The target was a DUF2004 domain-containing protein from Listeria.

Target sequence: MDNLVTKEWGEFKLDEEARVNFFQYVKWGEGEISLDIFEDVFEHLSTPEISALLDRLSWFQNEAQLVIKQAWVNEDADLLFYLECEQELLEEVEPEVIWSQEAVLDKMALSGAFLAVDQHEQVVITLDFSIGNEISDQILAVKFDADGKQLGIAHES

Starting binder: MKTKEEKIEEFKKRIEALLAYYVQQIGQKIRVSQDITEEDIEEIVKKAIEKFLEKALEIYKEIFG

The two are predicted to dock like this:
Amino acid sequence: MDNLVTKEWGEFKLDEEARVNFFQYVKWGEGEISLDIFEDVFEHLSTPEISALLDRLSWFQNEAQLVIKQAWVNEDADLLFYLECEQELLEEVEPEVIWSQEAVLDKMALSGAFLAVDQHEQVVITLDFSIGNEISDQILAVKFDADGKQLGIAHES
Amino acid sequence: MKTKEEKIEEFKKRIEALLAYYVQQIGQKIRVSQDITEEDIEEIVKKAIEKFLEKALEIYKEIFG
């Protein structure tokens, strides 16, 4: 299998043990995020196409932030439930702070992204947002198809 | 040249990583699937197990062949 080379993130190496997937932590702001490409994605996209998607990660992140904002304005049930769960956790951990929904939204950051294939053999790009795994294991996922079309959001755990 | 014990340990590590990967793949395929049915889940699991077995046999041949 050819190595996966990107302009923004360098070369991805096949996992040393499983040897079926590509996985890497990459620099993101002050920290790192995980990037994961599941092996069956290569049955649907060429290596150059996958590289191009990974190089567009900043674009996907910006689009995902807009999706989240619009979901909040529209009172999306998955987002509101996610925010309620995180508010409750933050109020327990830092009870001296007033945790509004807006404060939780401001704390959310991209924690990882992955490419996977759904039940209809469609490639899905998923961006996972969280408030930090030391506080919460809850995730808000924003999903796109390979053309960058929004597929939706979901509260995950 | 690797000893028999070294081959067995390598095989165990490779199989454990491969299994962990396919368990993760099943979970992520379920996560990304809209309006997923029980039949979809059964098919996803079945295909992952079949791929795991195929890859596991390849690992066996690579290490012991």
């Amino acid at each position: 299998m050819d190595n996966l080379v990107t302009k923004e993130w360098g070369e991805f190496k096949l996992d040393e043990e499983a040897r079926v997937n590509f996985f890497q932590y990459v620099k993101w702001g002050e920290g790192e995020i995980s990037l994961d490409i599941f092996e069956d994605v290569f049955e649907h996209l060429s290596t150059p196409e996958i590289s191009a998607l990974l190089d567009r990660l900043s674009w996907f992140q910006n689009e995902a932030q807009l999706v989240i904002k619009q979901a909040w304005v529209n009172e999306d049930a998955d987002l509101l439930f996610y925010l309620e769960c995180e508010q409750e956790l933050l109020e327990e951990v830092e009870p001296e702070v007033i945790w509004s929904q807006e404060a939780v939204l401001d704390k959310m950051a991209l924690s990882g992204a992955f490419l996977a294939v759904d039940q209809h053999e469609q490639v899905v790009i998923t961006l996972d947002f969280s408030i930090g795994n030391e506080i919460s294991d809850q995730i808000l996922a924003v999903k796109f198809d390979a053309d960058g079309k929004q597929l939706g959001i979901a509260h995950e755990s | 040249m690797k000893t028999k014990e070294e081959k067995i340990e390598e095989f165990k590590k490779r199989i454990e990583a491969l299994l962990a990967y396919y368990v993760q793949q099943i979970g992520q395929k379920i996560r990304v699937s809209q309006d997923i049915t029980e039949e979809d889940i059964e098919e996803i699991v079945k295909k992952a197990i079949e791929k795991f077995l195929e890859k596991a046999l390849e690992i066996y041949k690579e290490i012991f062949g």

All structures and binding outcomes here were predicted by computer, and none was measured.

The first step combined S33A and E62D. The binder's loop residue Ser33 had hydrogen-bonded to the target's Gln119, and Glu62, in its second helix, had formed a salt bridge with the target's Arg19. The pair was predicted to be deleterious. Ala33, lacking a hydroxyl, only grazed the target, and Asp62 was probably too short to reach Arg19.

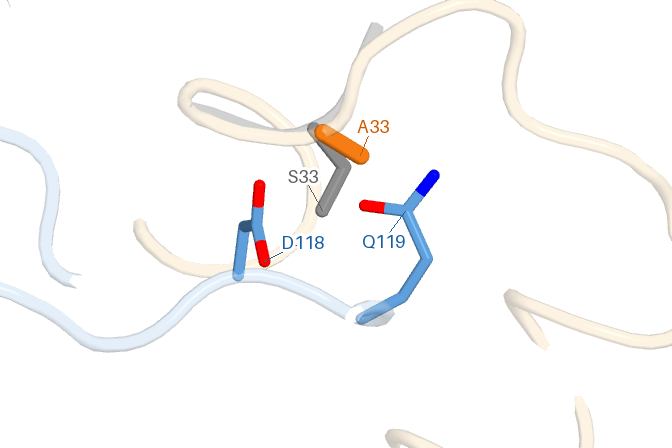
S33A near the target's Asp118 and Gln119, with the old side chain gray, the new one orange and target residues blue. Only one of the repeated predictions is pictured each time, with dashes for its possible hydrogen bonds; a bond that most other predictions lack is treated as absent in the text.

Next came V32Y with S33N. Val32, ending the binder's first helix, had rested on the target's Phe114, Ala116, Asp118 and Val124, while Ser33 held Gln119. This variant came out far behind the starting design in the prediction. It could not be placed reliably on the target, perhaps because tyrosine was too bulky for the valine's site.

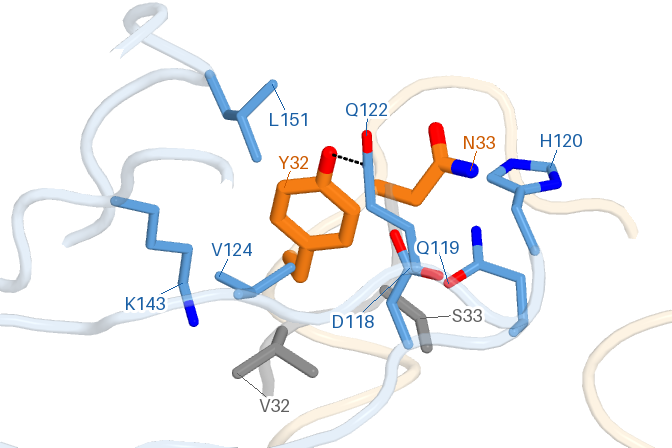
V32Y and S33N amid target residues including Asp118, Gln119 and Val124.

K13R and Q34L changed a first-helix lysine that had brushed the target's Glu17 and a loop glutamine that had hydrogen-bonded to the target's backbone at Leu151. The result was expected to be a weaker binder. Arg13 found no lasting partner, and Leu34 lay against Leu151 without the hydrogen bond, possibly a poor trade.

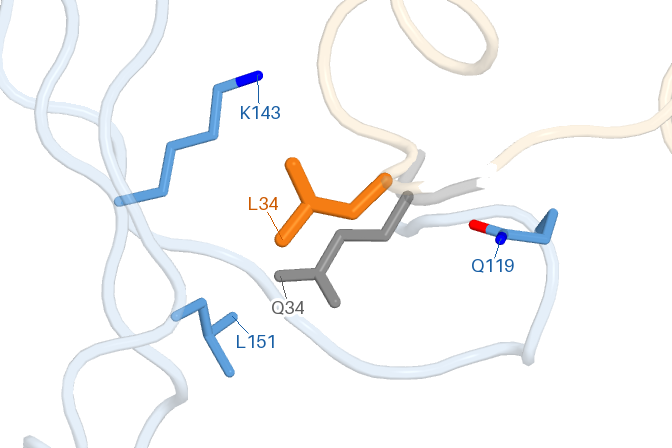
Q34L with the target's Gln119, Lys143 and Leu151.

Q24R and I44F altered one position in each helix. Gln24 had hydrogen-bonded to the target's Asp36 and leaned on Phe38, while Ile44 had scarcely reached the target's Gln119. Together they were predicted to be beneficial, and both were carried forward. Arg24 made a salt bridge with Asp36 while staying on Phe38, and Phe44 covered Asp118 and Gln119. The binder's Lys55 also picked up the target's Glu39. Charge pairing and added buried surface may both have helped.

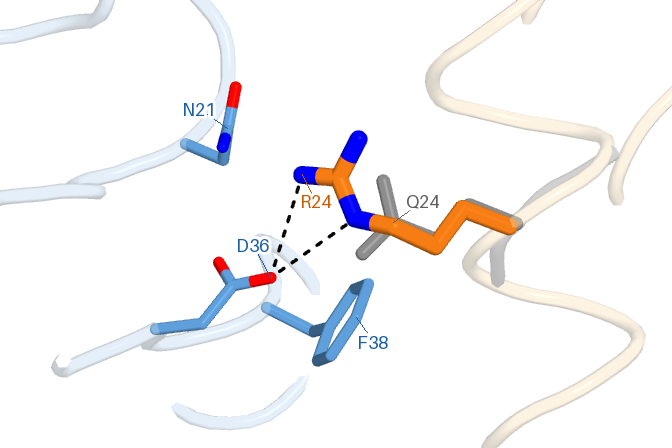
Q24R beside the target's Asn21, Asp36 and Phe38.

R24L was then paired with R31D. Arg24 had bridged to Asp36, and Arg31, late in the first helix, had lain on the target's Phe114 and paired with Asp128 and Glu156. The variant was predicted to bind much worse than the best design so far. Leu24 kept only Phe38. Asp31 gained a salt bridge with the target's Lys143 but sat near Glu156, where its negative charge was probably unwelcome.

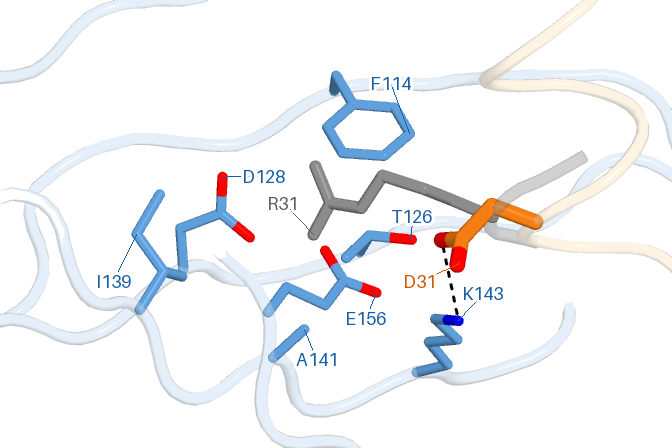
R31D among target residues including Phe114, Asp128, Lys143 and Glu156.

D40G and K55E both fell in the second helix, where the binder's Asp40 had touched the target's Gln119 and Lys55 had contacted Val20 and Glu39. The prediction put this design far behind. No trustworthy complex emerged; glycine may have loosened the helix, and Glu55 may have repelled Glu39.

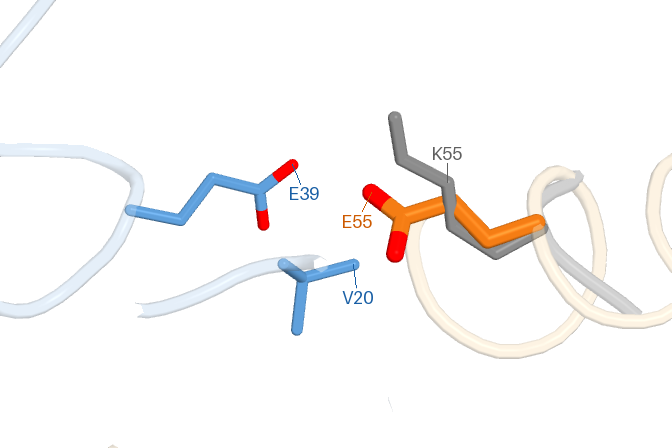
K55E laid onto the earlier design's pose, by the target's Val20 and Glu39.

The following step joined A17H to K55R. The binder's Ala17 had sat against the target's Glu17 and Ala18, and Lys55 against Val20 and Glu39. A weaker binder was expected. Although Arg55 kept those partners and added a salt bridge to Glu16, His17 made no stable contact, and the binder's Arg14 let go of Glu17. Histidine may have been too large for this close approach.

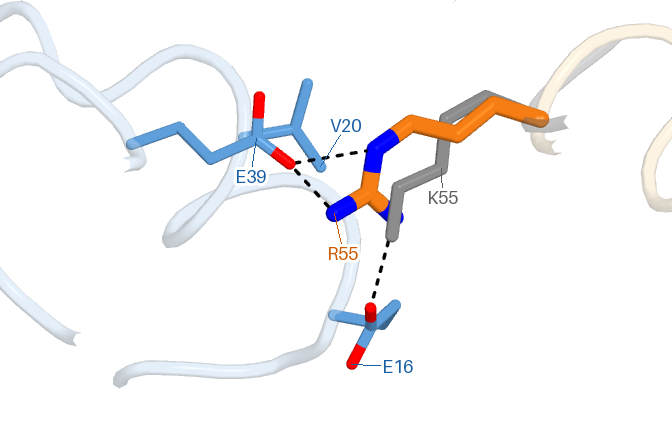
K55R with the target's Glu16, Val20 and Glu39.

A17H returned with R31A, replacing the alanine against Glu17 and Ala18 and the arginine that engaged Phe114, Asp128 and Glu156. This was predicted to be strongly deleterious. His17 merely skimmed the target's Asn21, Arg14 again lost its hold, and Ala31 retained only a backbone hydrogen bond to Lys143. The larger drop than in the preceding step suggested that Arg31's side chain mattered, though the two variants also differed at position 55.

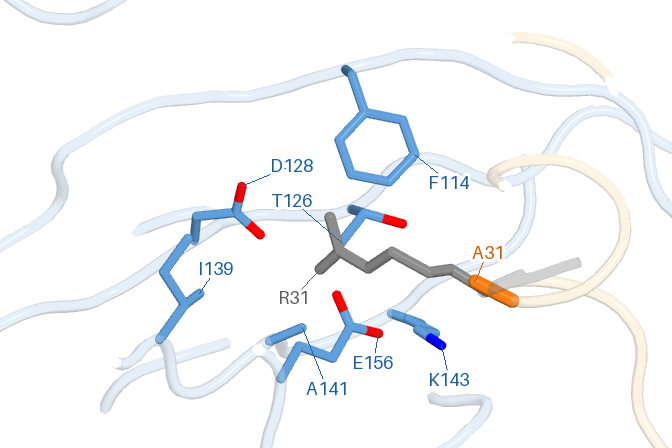
R31A with target residues including Phe114, Asp128 and Glu156.

R31N exchanged the same arginine, while K47R replaced a second-helix lysine that had paired with the target's Glu121. The design was predicted to bind worse. Asn31 touched Glu156 but lost the salt bridges and Phe114. Arg47 reached both Glu43 and Glu121, and the binder's Lys13 paired with Glu17, gains that perhaps softened the loss.

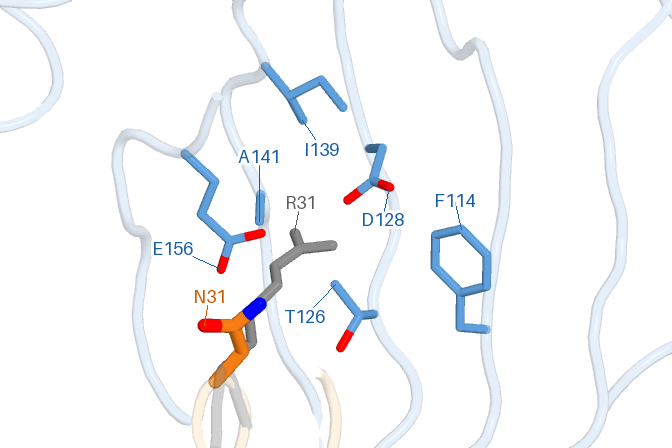
R31N facing target residues including Phe114, Asp128 and Glu156.

Y21W came with Q34R. Tyr21, midway along the first helix, had nestled among the target's Val20, Asn21, Phe38 and Glu39, hydrogen-bonding to the Glu39 backbone; Gln34 had bonded to Gln119 and Leu151. The pair came out behind in the prediction. Arg34 preserved its position's bonds, whereas Trp21 lost Glu39, whose backbone bonded to the binder's Gln25 instead. The missing tyrosine hydroxyl was a plausible cause.

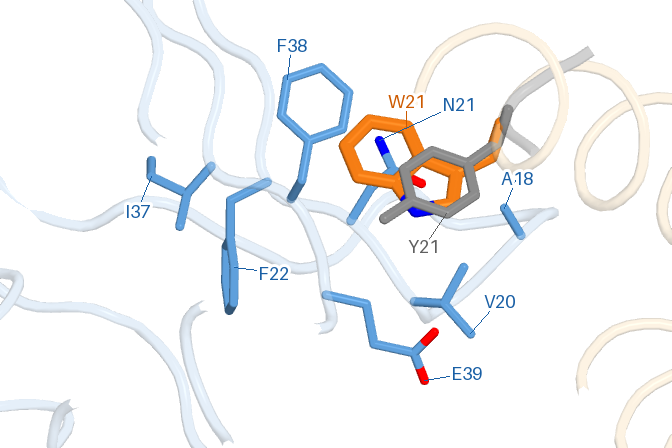
Y21W among target residues including Val20, Asn21, Phe38 and Glu39.

R24N and F44L replaced the arginine on Asp36 and Phe38 and the ring on Asp118 and Gln119. The variant was expected to be a much weaker binder. Asn24 hardly reached its partners, Leu44 had no persistent contact, and Tyr21 slipped off Phe38 and Glu39. Both replacements were probably too small to span the gap.

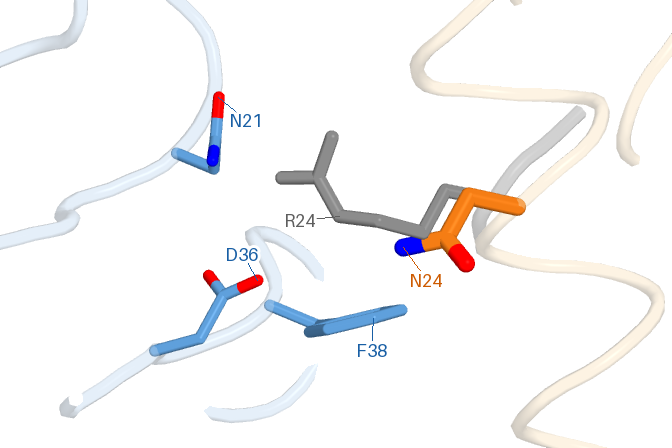
R24N near the target's Asn21, Asp36 and Phe38.

L18P and R31H changed the first-helix leucine that had rested on the target's Val20 and the arginine that held Asp128 and Glu156. Binding was predicted to be far worse. The binder had no dependable placement. Proline likely disrupted the helix, and histidine, shorter and mostly uncharged, would have been a poor stand-in for arginine.

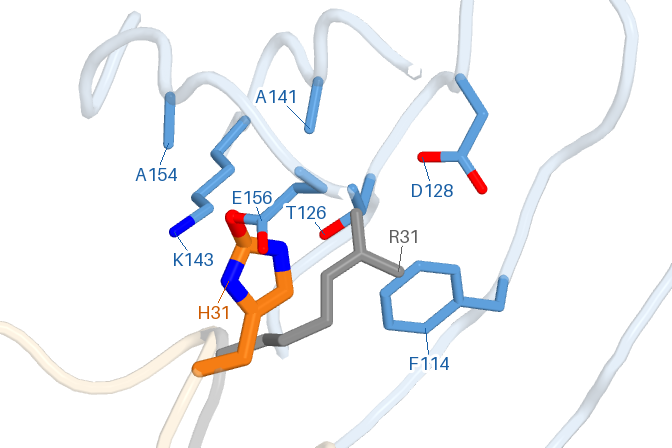
R31H with target residues including Phe114, Asp128 and Glu156.

R24I and F44V revisited the binder's contacts with Asp36 and Phe38 and with Asp118 and Gln119. They were predicted to be highly deleterious. Ile24 stayed on Phe38 without a salt bridge, and Val44 fell out of steady contact. Hydrophobicity alone seemed insufficient at these positions.

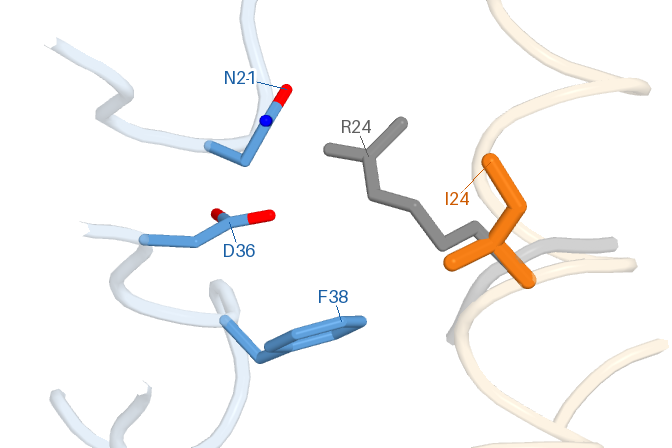
R24I beside the target's Asn21, Asp36 and Phe38.

V32D and S33A took away the valine seated on Phe114, Ala116 and Val124 and the serine bonded to Gln119. This design finished far behind in the prediction, with no credible bound arrangement. Since S33A had been less damaging alongside E62D, the likelier culprit was the charge forced into a largely hydrophobic site.

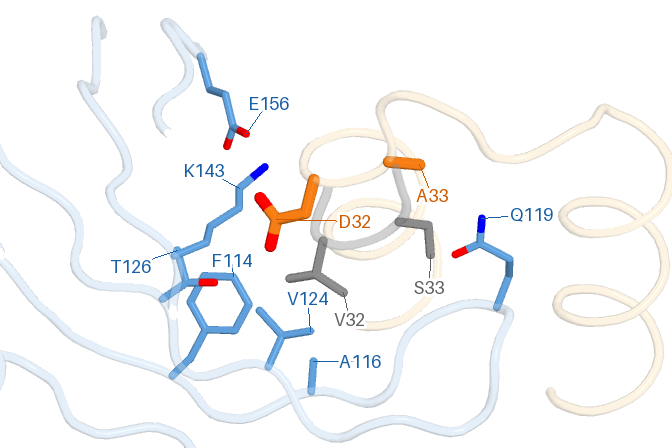
V32D and S33A laid onto the earlier design's pose, near target residues including Phe114, Ala116, Gln119 and Val124.

K13R was tried with Q28A. Lys13 had only brushed Glu17, and Gln28, in the first helix, had lain on the target's Phe38 and Phe114. The combination was predicted to bind better and became the best design so far. Arg13 now formed a salt bridge with Glu17, and Ala28 still touched both rings. A small, helix-friendly residue may have suited that aromatic surface. Arg13 had found no partner when tried with Q34L, so its contribution remained uncertain.

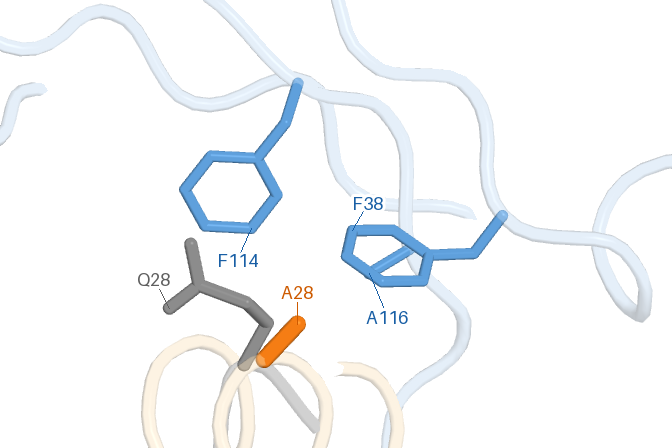
Q28A against the target's Phe38, Phe114 and Ala116.

K29P and E62Q replaced a first-helix lysine that had bound the target's Asp40 and the Val117 backbone, and the glutamate paired with Arg19. A far weaker binder was expected. The complex could not be modelled with confidence, plausibly because proline distorted the helix and neither salt bridge could form.

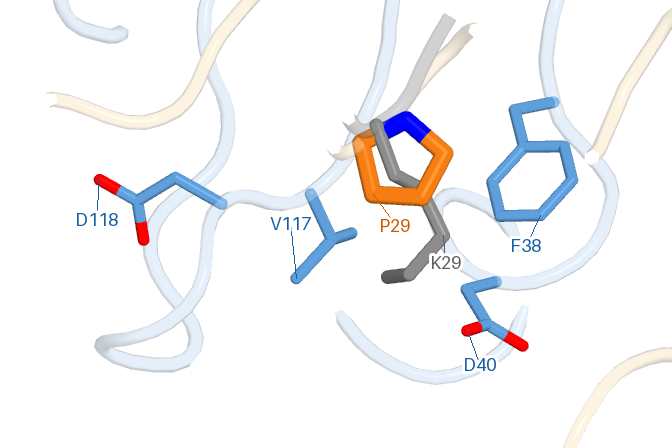
K29P with the target's Phe38, Asp40, Val117 and Asp118.

The best design overall carried K13R, Q24R, Q28A and I44F. It was predicted to bind far better than the starting design, with a confidently modelled interface.

Final binder: MKTKEEKIEEFKRRIEALLAYYVRQIGAKIRVSQDITEEDIEEFVKKAIEKFLEKALEIYKEIFG

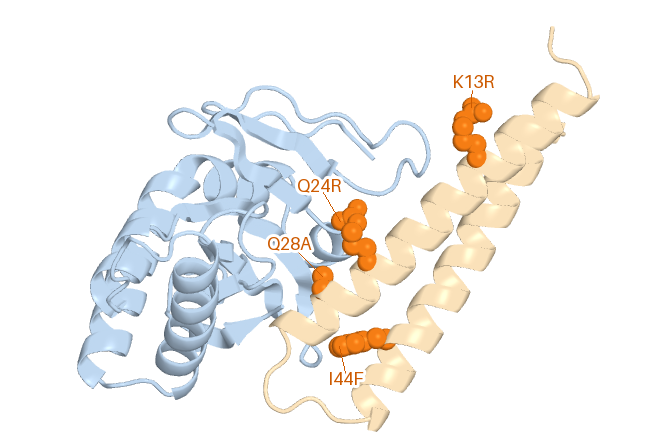
The final complex, with the target pale blue, the binder pale orange and side chains that differ from the start as orange spheres.

Every step changed two residues, so preferences at single positions were inferences. The predictions favored long, positively charged binder side chains facing the target's acidic residues: Arg24 at Asp36, Arg31 at Asp128 and Glu156, Lys29 at Asp40, Lys55 at Glu39 and possibly Arg13 at Glu17. The binder's Glu62 supplied the opposite charge for the target's Arg19. Close approaches suited compact nonpolar residues, with Ala17 against the target's Glu17 and Ala18, Ala28 on Phe38 and Phe114, and Val32 on Phe114, Ala116 and Val124. Aromatic rings were favored at Tyr21 and Phe44, and hydrogen bonding to the target's Gln119 and Leu151 through the Ser33 and Gln34 loop. The predictions argued against shortening positions 24, 31 or 44, enlarging 17 or 32, placing acids at 31, 32 or 55, and putting proline or glycine within the helices.